# Tuning a nanobody against TusE

A phenylalanine beside a glutamate, both on a helix, marks this site on the sulfurtransferase TusE from Yersinia pestis. The binder is a 123-residue nanobody. All structures and binding effects here are computed, and none has been measured.

Target sequence: MLEFEGRIIDTDAQGYLKNSTDWSEALAPVLAEQEGITLTEPHWEVVRFVRAFYQEFNTSPAIRMLVKAMAQKYGEEKGNSRYLYRLFPKGPAKQATKIAGLPKPVKCI

Starting nanobody: EVQLVESGGGLVQPGGSLRLSCAASGFTSLFFSYIGWVRRAPGKGEELVARLLPILGATYYADSVKGRFTISADISKNTAYLQMNSLRVEDTAVYYCARRPFRLLGGSSEEIWGQGTLVTVSS

Predicted starting complex, target first:
Amino acid sequence: MLEFEGRIIDTDAQGYLKNSTDWSEALAPVLAEQEGITLTEPHWEVVRFVRAFYQEFNTSPAIRMLVKAMAQKYGEEKGNSRYLYRLFPKGPAKQATKIAGLPKPVKCI
Amino acid sequence: EVQLVESGGGLVQPGGSLRLSCAASGFTSLFFSYIGWVRRAPGKGEELVARLLPILGATYYADSVKGRFTISADISKNTAYLQMNSLRVEDTAVYYCARRPFRLLGGSSEEIWGQGTLVTVSS
Repeated sequence: MLEFEGRIIDTDAQGYLKNSTDWSEALAPVLAEQEGITLTEPHWEVVRFVRAFYQEFNTSPAIRMLVKAMAQKYGEEKGNSRYLYRLFPKGPAKQATKIAGLPKPVKCI
Repeated sequence: EVQLVESGGGLVQPGGSLRLSCAASGFTSLFFSYIGWVRRAPGKGEELVARLLPILGATYYADSVKGRFTISADISKNTAYLQMNSLRVEDTAVYYCARRPFRLLGGSSEEIWGQGTLVTVSS
């Protein structure tokens, strides 16, 4: 768990939000700092994309889906593993999903 | 311009089979789309018969066609199919291919339809 704006935010041992309704754009930088990440506009682009993916498909994207969908929307300069791992060194799908306040990804990601 | 062209309709006896095709042009790939088959029978409204979401491999079938119809796509040919087996008189309708892009990719979420292909099931 973590404290934010005088409230206790419930998280699991790995840092995923337990209640997705606790998420806000103000909370995302706090979640990112726990991942060792300072959010920049490129990070936000991916975080917002992962949230949009979840809203449309009701699932968090696996890395291969994220790469393909990012490539389709933003081109191969941003839709590739090298770019995404530079932004999220411990795993783009995992870290972006956590920062986006979304449920833990499926095991095979 | 995105266009859908259906083919494969015709006259068939009950118990027979047809395969409908939906050739898509004017966009990058069906992989990033919801693809569906909708039918309109005389005196009835529209019925969503089947839908495919290729990125997830997810399918939907109306109860009236489960086990008899199969939706699929060949992404390399940018073509969707409806395999219709064990056809019944009640399957008589004009069949339309419909496609909607993913909202997450931006742009219009407008669903587009083909012109339809007639399937008649009768003795």

Numbering runs sequentially along each chain, without an antibody scheme. Substitutions are always made in the incumbent, the best binder so far.

## 1. Phe102 to Leu, Leu105 to Gly

What do Phe102 to Leu and Leu105 to Gly do to complex formation?

Prediction: Complex formation is expected to be disfavoured.

In the starting CDR3 loop, Phe102 rests against target Glu56 and Phe57, and Leu105 against target Gln72 and Lys73. The variant has no reliable pose. Both side chains shrink, so either change could be responsible. The starting design stays.

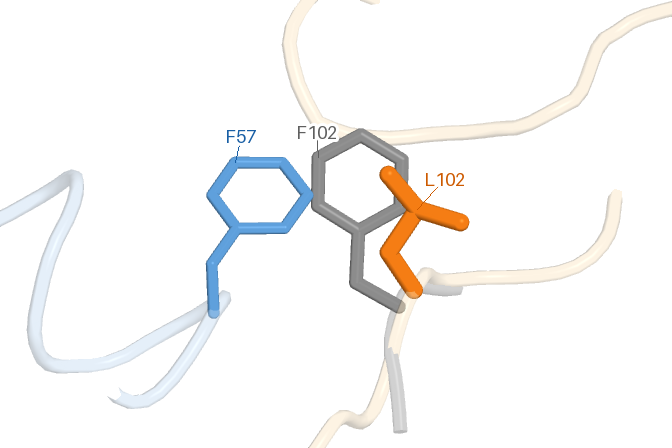
Phe102 to Leu near target Phe57, with the old binder overlaid on the new pose, the old side chain gray, the new one orange and target residues blue. Each close-up shows one of several predicted models, with close polar atoms joined by dashes; some don't hold up in repeat predictions, and the text doesn't count them.

## 2. Phe102 to Asn, Arg103 to His

How does the design with Phe102 to Asn and Arg103 to His compare with the incumbent?

Prediction: It probably underperforms the incumbent.

Asparagine puts a polar amide where a ring meets target Phe57, and histidine replaces a residue whose backbone hydrogen-bonds to target Glu56. No dependable pose emerges to show which matters, and both are dropped.

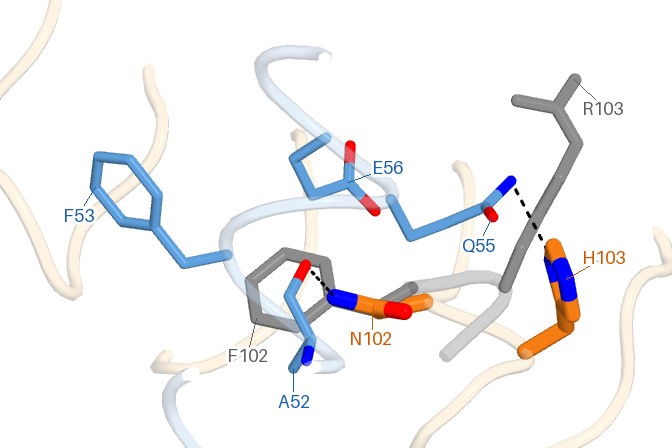
Phe102 to Asn and Arg103 to His near target Ala52, Phe53, Gln55 and Glu56, with the old binder overlaid on the new pose.

## 3. Phe102 to Leu

Is the variant with only Phe102 to Leu going to bind worse?

Prediction: No, it is expected to bind better.

Leucine keeps the contact with target Phe57 and gives up the one with Glu56, suggesting that a smaller hydrophobic group fits more comfortably. This also implicates Gly105 in design 1. The Leu102 design becomes the incumbent.

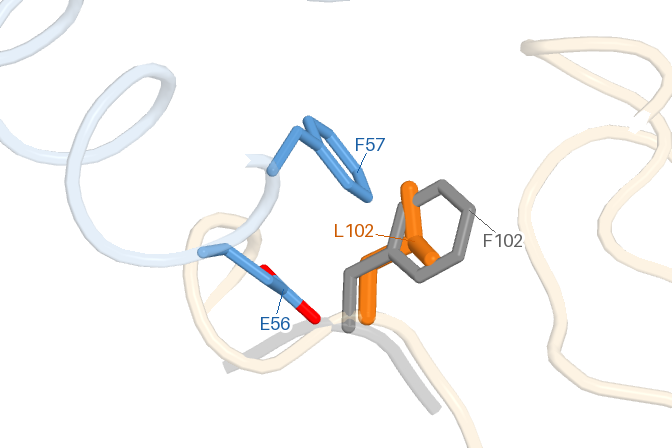
Phe102 to Leu beside target Glu56 and Phe57.

## 4. Tyr34 to Arg, Arg103 to Tyr

Is binding better after Tyr34 to Arg and Arg103 to Tyr, or not?

Prediction: It is not. Computed binding is far worse.

Tyr34 in CDR1 and the backbone of Arg103 both hydrogen-bond to target Glu56. A new arginine might seem a good partner for that acid, but exchanging the pair leaves no credible pose. The incumbent stands.

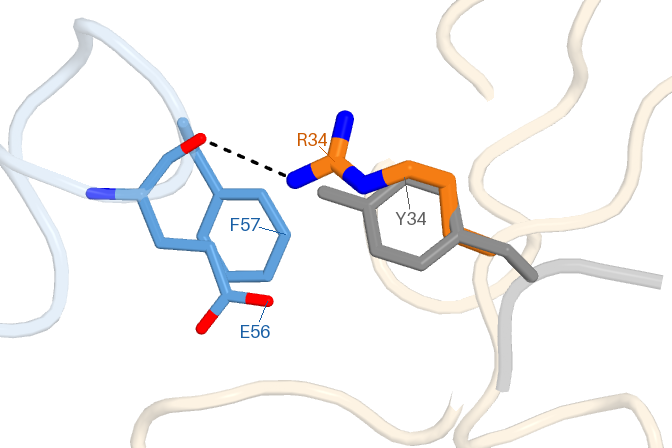
Tyr34 to Arg with target Glu56 and Phe57.

## 5. Arg103 to Asn

After Arg103 to Asn, how well does the nanobody bind?

Prediction: Probably far less well than before.

Besides its backbone bond, Arg103 lies against target Glu56. Asparagine offers the same backbone, yet the binder cannot be placed reliably. Arginine's length or positive charge therefore seems to matter beside the glutamate, and it is retained.

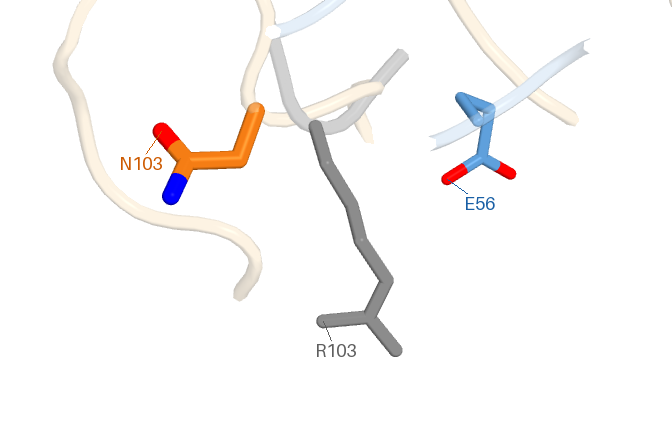
Arg103 to Asn beside target Glu56.

## 6. Phe31 to Lys, Leu102 to Phe

Do Phe31 to Lys and Leu102 to Phe make a stronger binder than the incumbent, or a weaker one?

Prediction: A weaker one, as modelled.

Phe31 in CDR1 leans on target Lys68, whereas Lys31 finds no lasting contact, perhaps because like charges repel. The binder adopts a different pose, with its residue 102 moving from target Phe57 to Phe49. Neither substitution is kept.

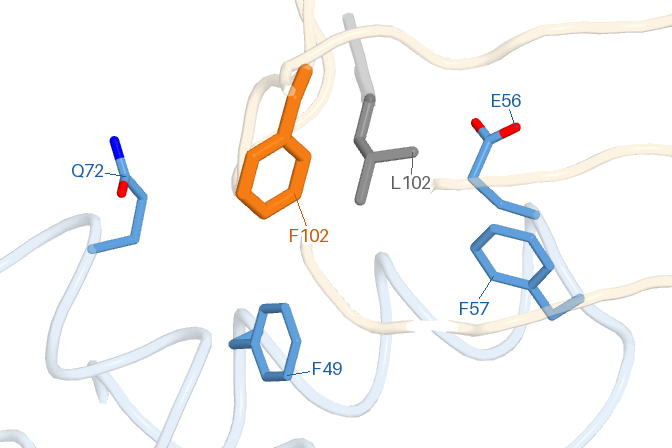
Leu102 to Phe with target Phe49, Glu56, Phe57 and Gln72.

## 7. Leu102 to His, Leu104 to His

How do Leu102 to His and Leu104 to His affect complex formation?

Prediction: It is expected to be disfavoured.

Leu104 nestles among target Phe49, Ala52, Phe53 and Phe57. In a shifted pose, His104 loses all three rings and hydrogen-bonds to target Gln55. His102 gains a bond to target Glu56 while Tyr34 loses its own. The new polar contacts apparently cannot repay the lost ones, so both leucines stay.

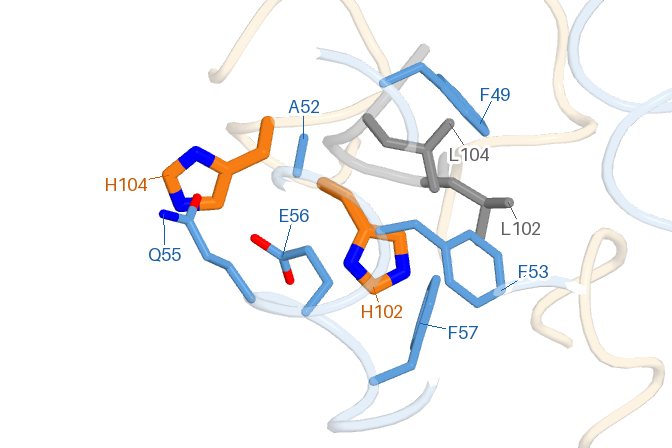
Leu102 to His and Leu104 to His among target Phe49, Ala52, Phe53, Gln55, Glu56 and Phe57.

## 8. Leu105 to Tyr, Gly106 to Ser

How does the binder fare against the incumbent with Leu105 to Tyr and Gly106 to Ser?

Prediction: It probably falls short.

Tyr105 keeps leucine's contact with target Lys73 but trades Gln72 for Phe49. Gly106 grazes target Lys73, while serine has no stable partner. Binder Tyr34 also loses its bond to target Glu56, possibly because the added bulk disturbs the fit. The pair is discarded.

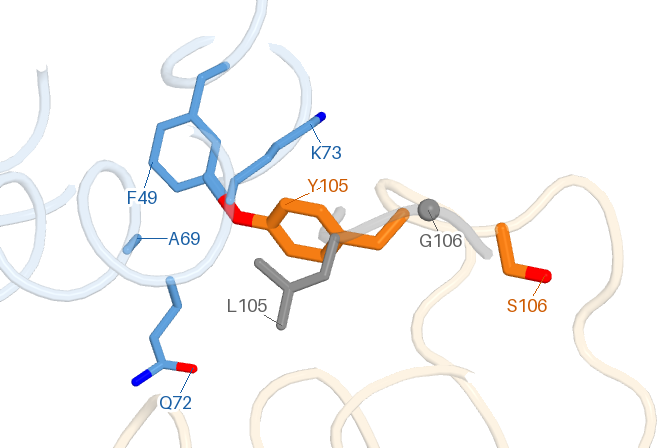
Leu105 to Tyr and Gly106 to Ser with target Phe49, Ala69, Gln72 and Lys73.

## 9. Phe32 to His, Leu104 to Arg

Will the variant with Phe32 to His and Leu104 to Arg bind worse?

Prediction: Yes, it is expected to bind far worse.

Phe32 in CDR1 covers target Lys68 and Gln72, and Leu104 occupies the aromatic patch. The variant yields no trustworthy pose. A charge in that nonpolar patch is a plausible cause, though His32 may contribute. The incumbent remains.

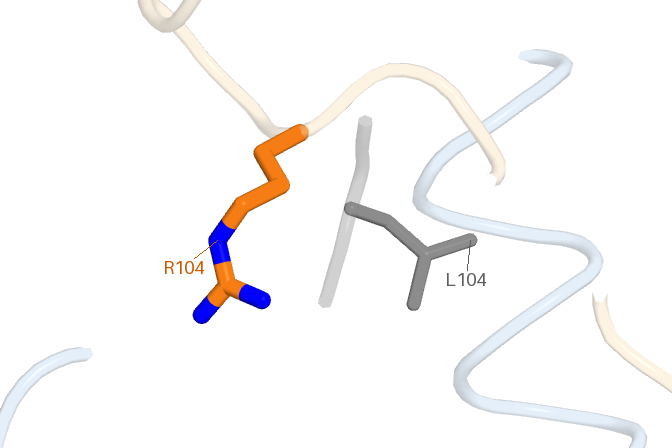
Leu104 to Arg, with the old binder overlaid on the new pose and no target residue near enough to draw.

## 10. Leu105 to Gly, Ser108 to Pro

Does binding improve after Leu105 to Gly and Ser108 to Pro, or not?

Prediction: No, modelled binding is much worse.

Glycine removes the side chain that meets target Gln72 and Lys73, while Ser108 has no persistent contact to lose. The pose becomes uncertain, as in design 1, which again casts suspicion on Gly105. This design is set aside.

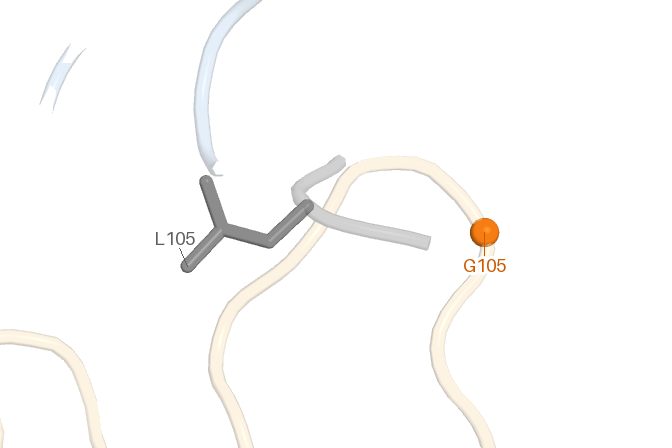
Leu105 to Gly, with the old binder overlaid on the new pose and no target residue within drawing range.

## 11. Ile55 to Leu, Ala58 to Arg

After Ile55 to Leu and Ala58 to Arg, how well does the nanobody bind?

Prediction: Probably far better than before.

In CDR2, Ile55 only brushes target Phe53, Phe57 and Met65, whereas leucine, branching farther from the backbone, settles against all three. Arg58 hydrogen-bonds to the backbone of target Phe57, where alanine has no regular contact. Either gain could outweigh the contacts that binder Leu56 and Leu104 give up. Both substitutions join the incumbent.

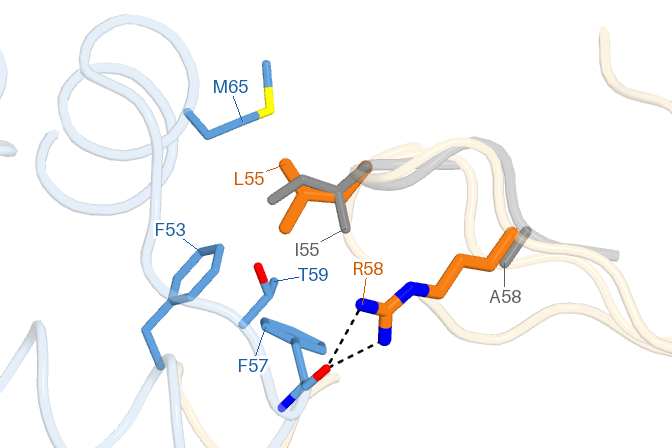
Ile55 to Leu and Ala58 to Arg with target Phe53, Phe57, Thr59 and Met65.

## 12. Leu102 to Phe

Is the Leu102 to Phe variant a stronger binder than the new incumbent, or a weaker one?

Prediction: It is computed to be weaker.

Both side chains touch target Phe57, but with the ring present, binder Leu55 loses target Met65 and binder Leu56 picks it up. The larger residue may unsettle the CDR2 fit. Leu102 stays, in agreement with design 3.

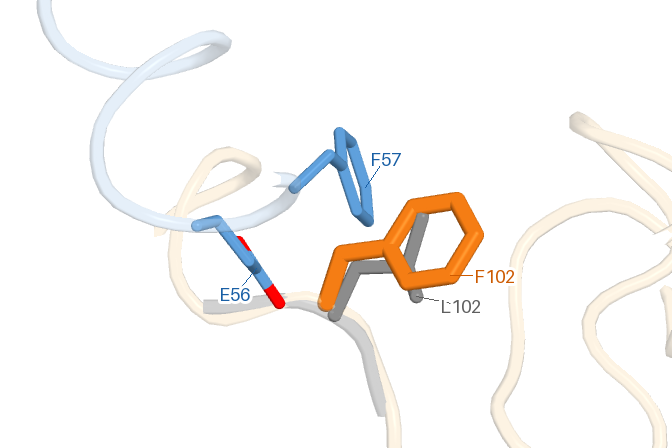
Leu102 to Phe beside target Glu56 and Phe57.

## 13. Arg58 to Lys, Leu102 to Ser

What happens to complex formation with Arg58 to Lys and Leu102 to Ser?

Prediction: It is expected to be disfavoured.

Lysine preserves the bond to the backbone of target Phe57. Serine abandons that residue's ring and hydrogen-bonds to target Glu56. Lost hydrophobic contact is the likelier cause, though the substitutions are not separated. Neither is adopted.

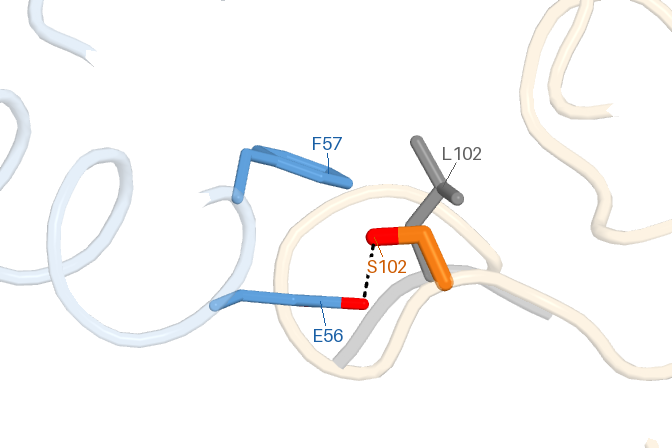
Leu102 to Ser beside target Glu56 and Phe57.

## 14. Leu102 to Phe, Ser109 to Thr

How does the design with Leu102 to Phe and Ser109 to Thr compare with the incumbent?

Prediction: It probably underperforms.

Phe102 touches target Glu56 as well as Phe57, and binder Leu55 again loses target Met65. Binder residue 109 makes no sustained contact in either form. Given design 12, the phenylalanine seems sufficient explanation. The incumbent holds.

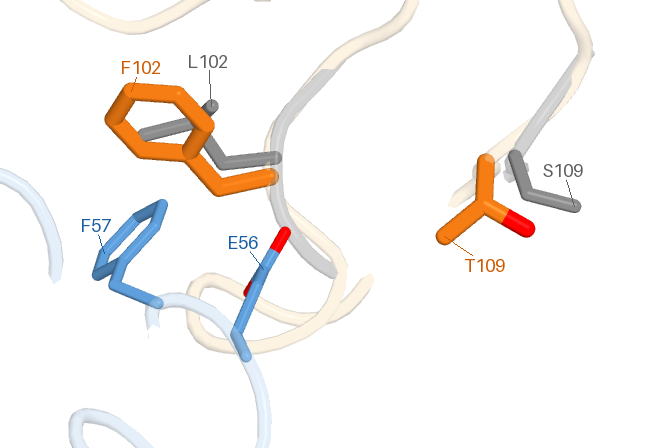
Leu102 to Phe and Ser109 to Thr with target Glu56 and Phe57.

## 15. Leu53 to Val, Ser108 to Pro

Is the variant with Leu53 to Val and Ser108 to Pro going to bind worse?

Prediction: No, better binding is expected.

Val53 in CDR2 keeps leucine's contact with target Phe57, and Pro108, like serine, has no steady partner, so direct contacts do not explain the gain. Elsewhere, binder Leu104 regains target Phe57 as binder Leu55 loses it. Proline may stiffen CDR3, or valine may ease crowding. Both are carried forward.

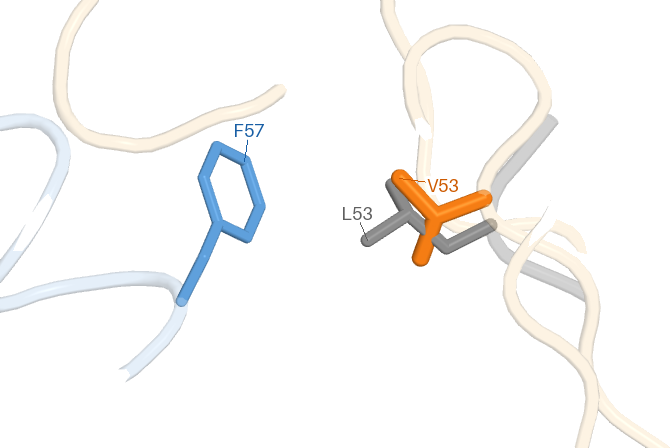
Leu53 to Val beside target Phe57.

## 16. Arg103 to Gly

Is binding better after Arg103 to Gly, or not?

Prediction: It is not. Modelled binding is worse.

Glycine retains the backbone bond to target Glu56 but has no side chain to lay against it. Binder Leu105 also loses a backbone bond to target Lys73. As in design 5, the arginine side chain appears to help seat the loop, and it stays.

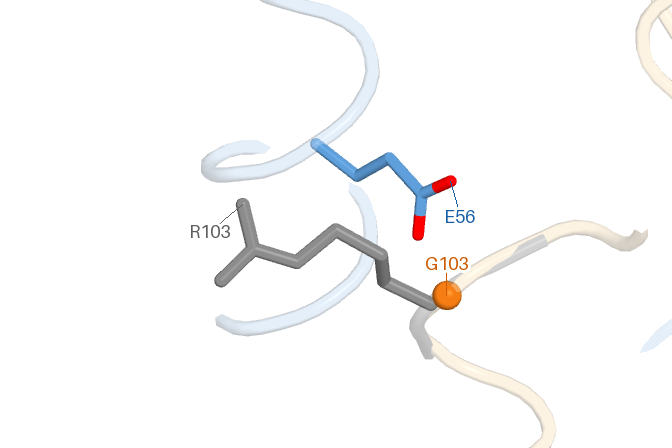
Arg103 to Gly beside target Glu56.

## 17. Leu56 to Phe, Leu104 to Ile

After Leu56 to Phe and Leu104 to Ile, how well does the nanobody bind?

Prediction: Probably much less well than before.

In CDR2, Phe56 keeps target Phe57 but exchanges Met65 for Phe53, Thr59 and Ile109. Ile104 stays in the aromatic patch but loses target Phe57, and the CDR1 contacts rearrange. Both replacements are hydrophobic, so shape is the likely problem, at either position. Both are rejected.

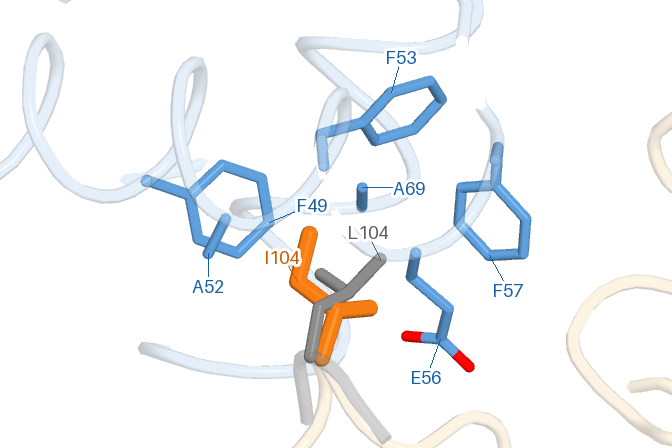
Leu104 to Ile among target Phe49, Ala52, Phe53, Glu56, Phe57 and Ala69.

## 18. Leu104 to Phe

Which better describes the Leu104 to Phe variant, a stronger binder than the incumbent or a weaker one?

Prediction: A weaker one, as computed.

The ring keeps leucine's partners and adds target Ala69. However, binder Phe32, Leu55 and Leu105 lose their packing against target Lys68, Met65 and Lys73, respectively. Extra bulk here seems to cost contact elsewhere, so Leu104 remains.

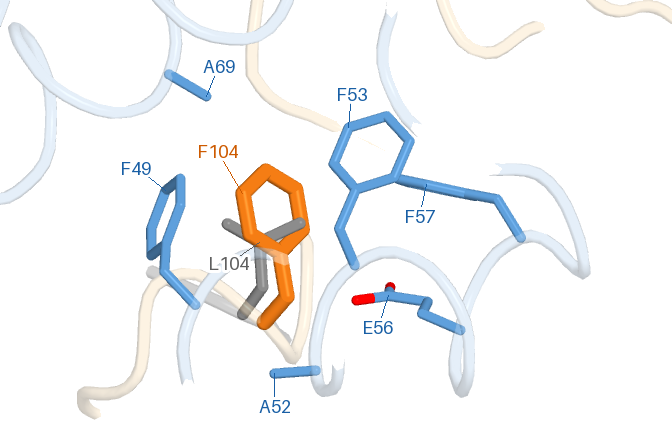
Leu104 to Phe among target Phe49, Ala52, Phe53, Glu56, Phe57 and Ala69.

## What TusE wants from a binder

Design 15 is the best overall and is predicted to bind far better than the start. It carries Leu53 to Val, Ile55 to Leu, Ala58 to Arg, Phe102 to Leu and Ser108 to Pro.

Final nanobody: EVQLVESGGGLVQPGGSLRLSCAASGFTSLFFSYIGWVRRAPGKGEELVARLVPLLGRTYYADSVKGRFTISADISKNTAYLQMNSLRVEDTAVYYCARRPLRLLGGPSEEIWGQGTLVTVSS

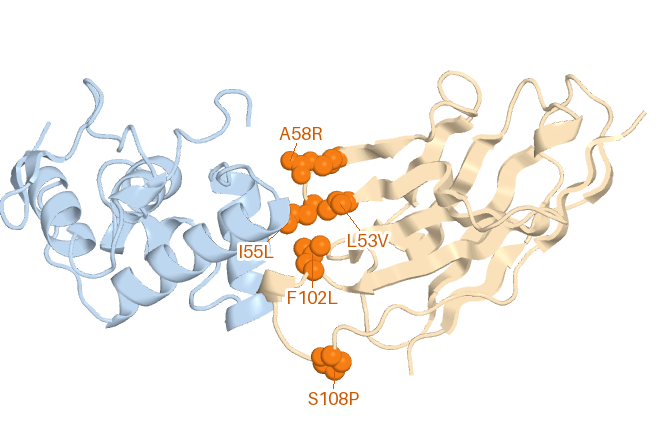
The final complex, with the target pale blue, the binder pale orange and side chains that differ from the start as orange spheres.

The predictions favour medium-sized aliphatic side chains against this aromatic site. Binder Leu104 sits among target Phe49, Ala52, Phe53 and Phe57. Binder Val53, Leu56 and Leu102 gather around target Phe57, and binder Leu55 covers target Phe53 and Met65. Alongside, binder Phe31, Phe32 and Leu105 rest on the long side chains of target Lys68, Gln72 and Lys73.

The favoured polar anchors are binder Tyr34 and Arg103 at target Glu56, and binder Arg58 at the backbone of target Phe57. Leu55 with Arg58, and Val53 with Pro108, are supported only as pairs.

The predictions argue against phenylalanine at binder positions 102 and 104, and against shortening Arg103 or stripping the side chain from Leu105. Less directly, they discourage polar or charged replacements for the CDR3 leucines. On this surface, an added contact or hydrogen bond seems to count for little if the surrounding fit suffers.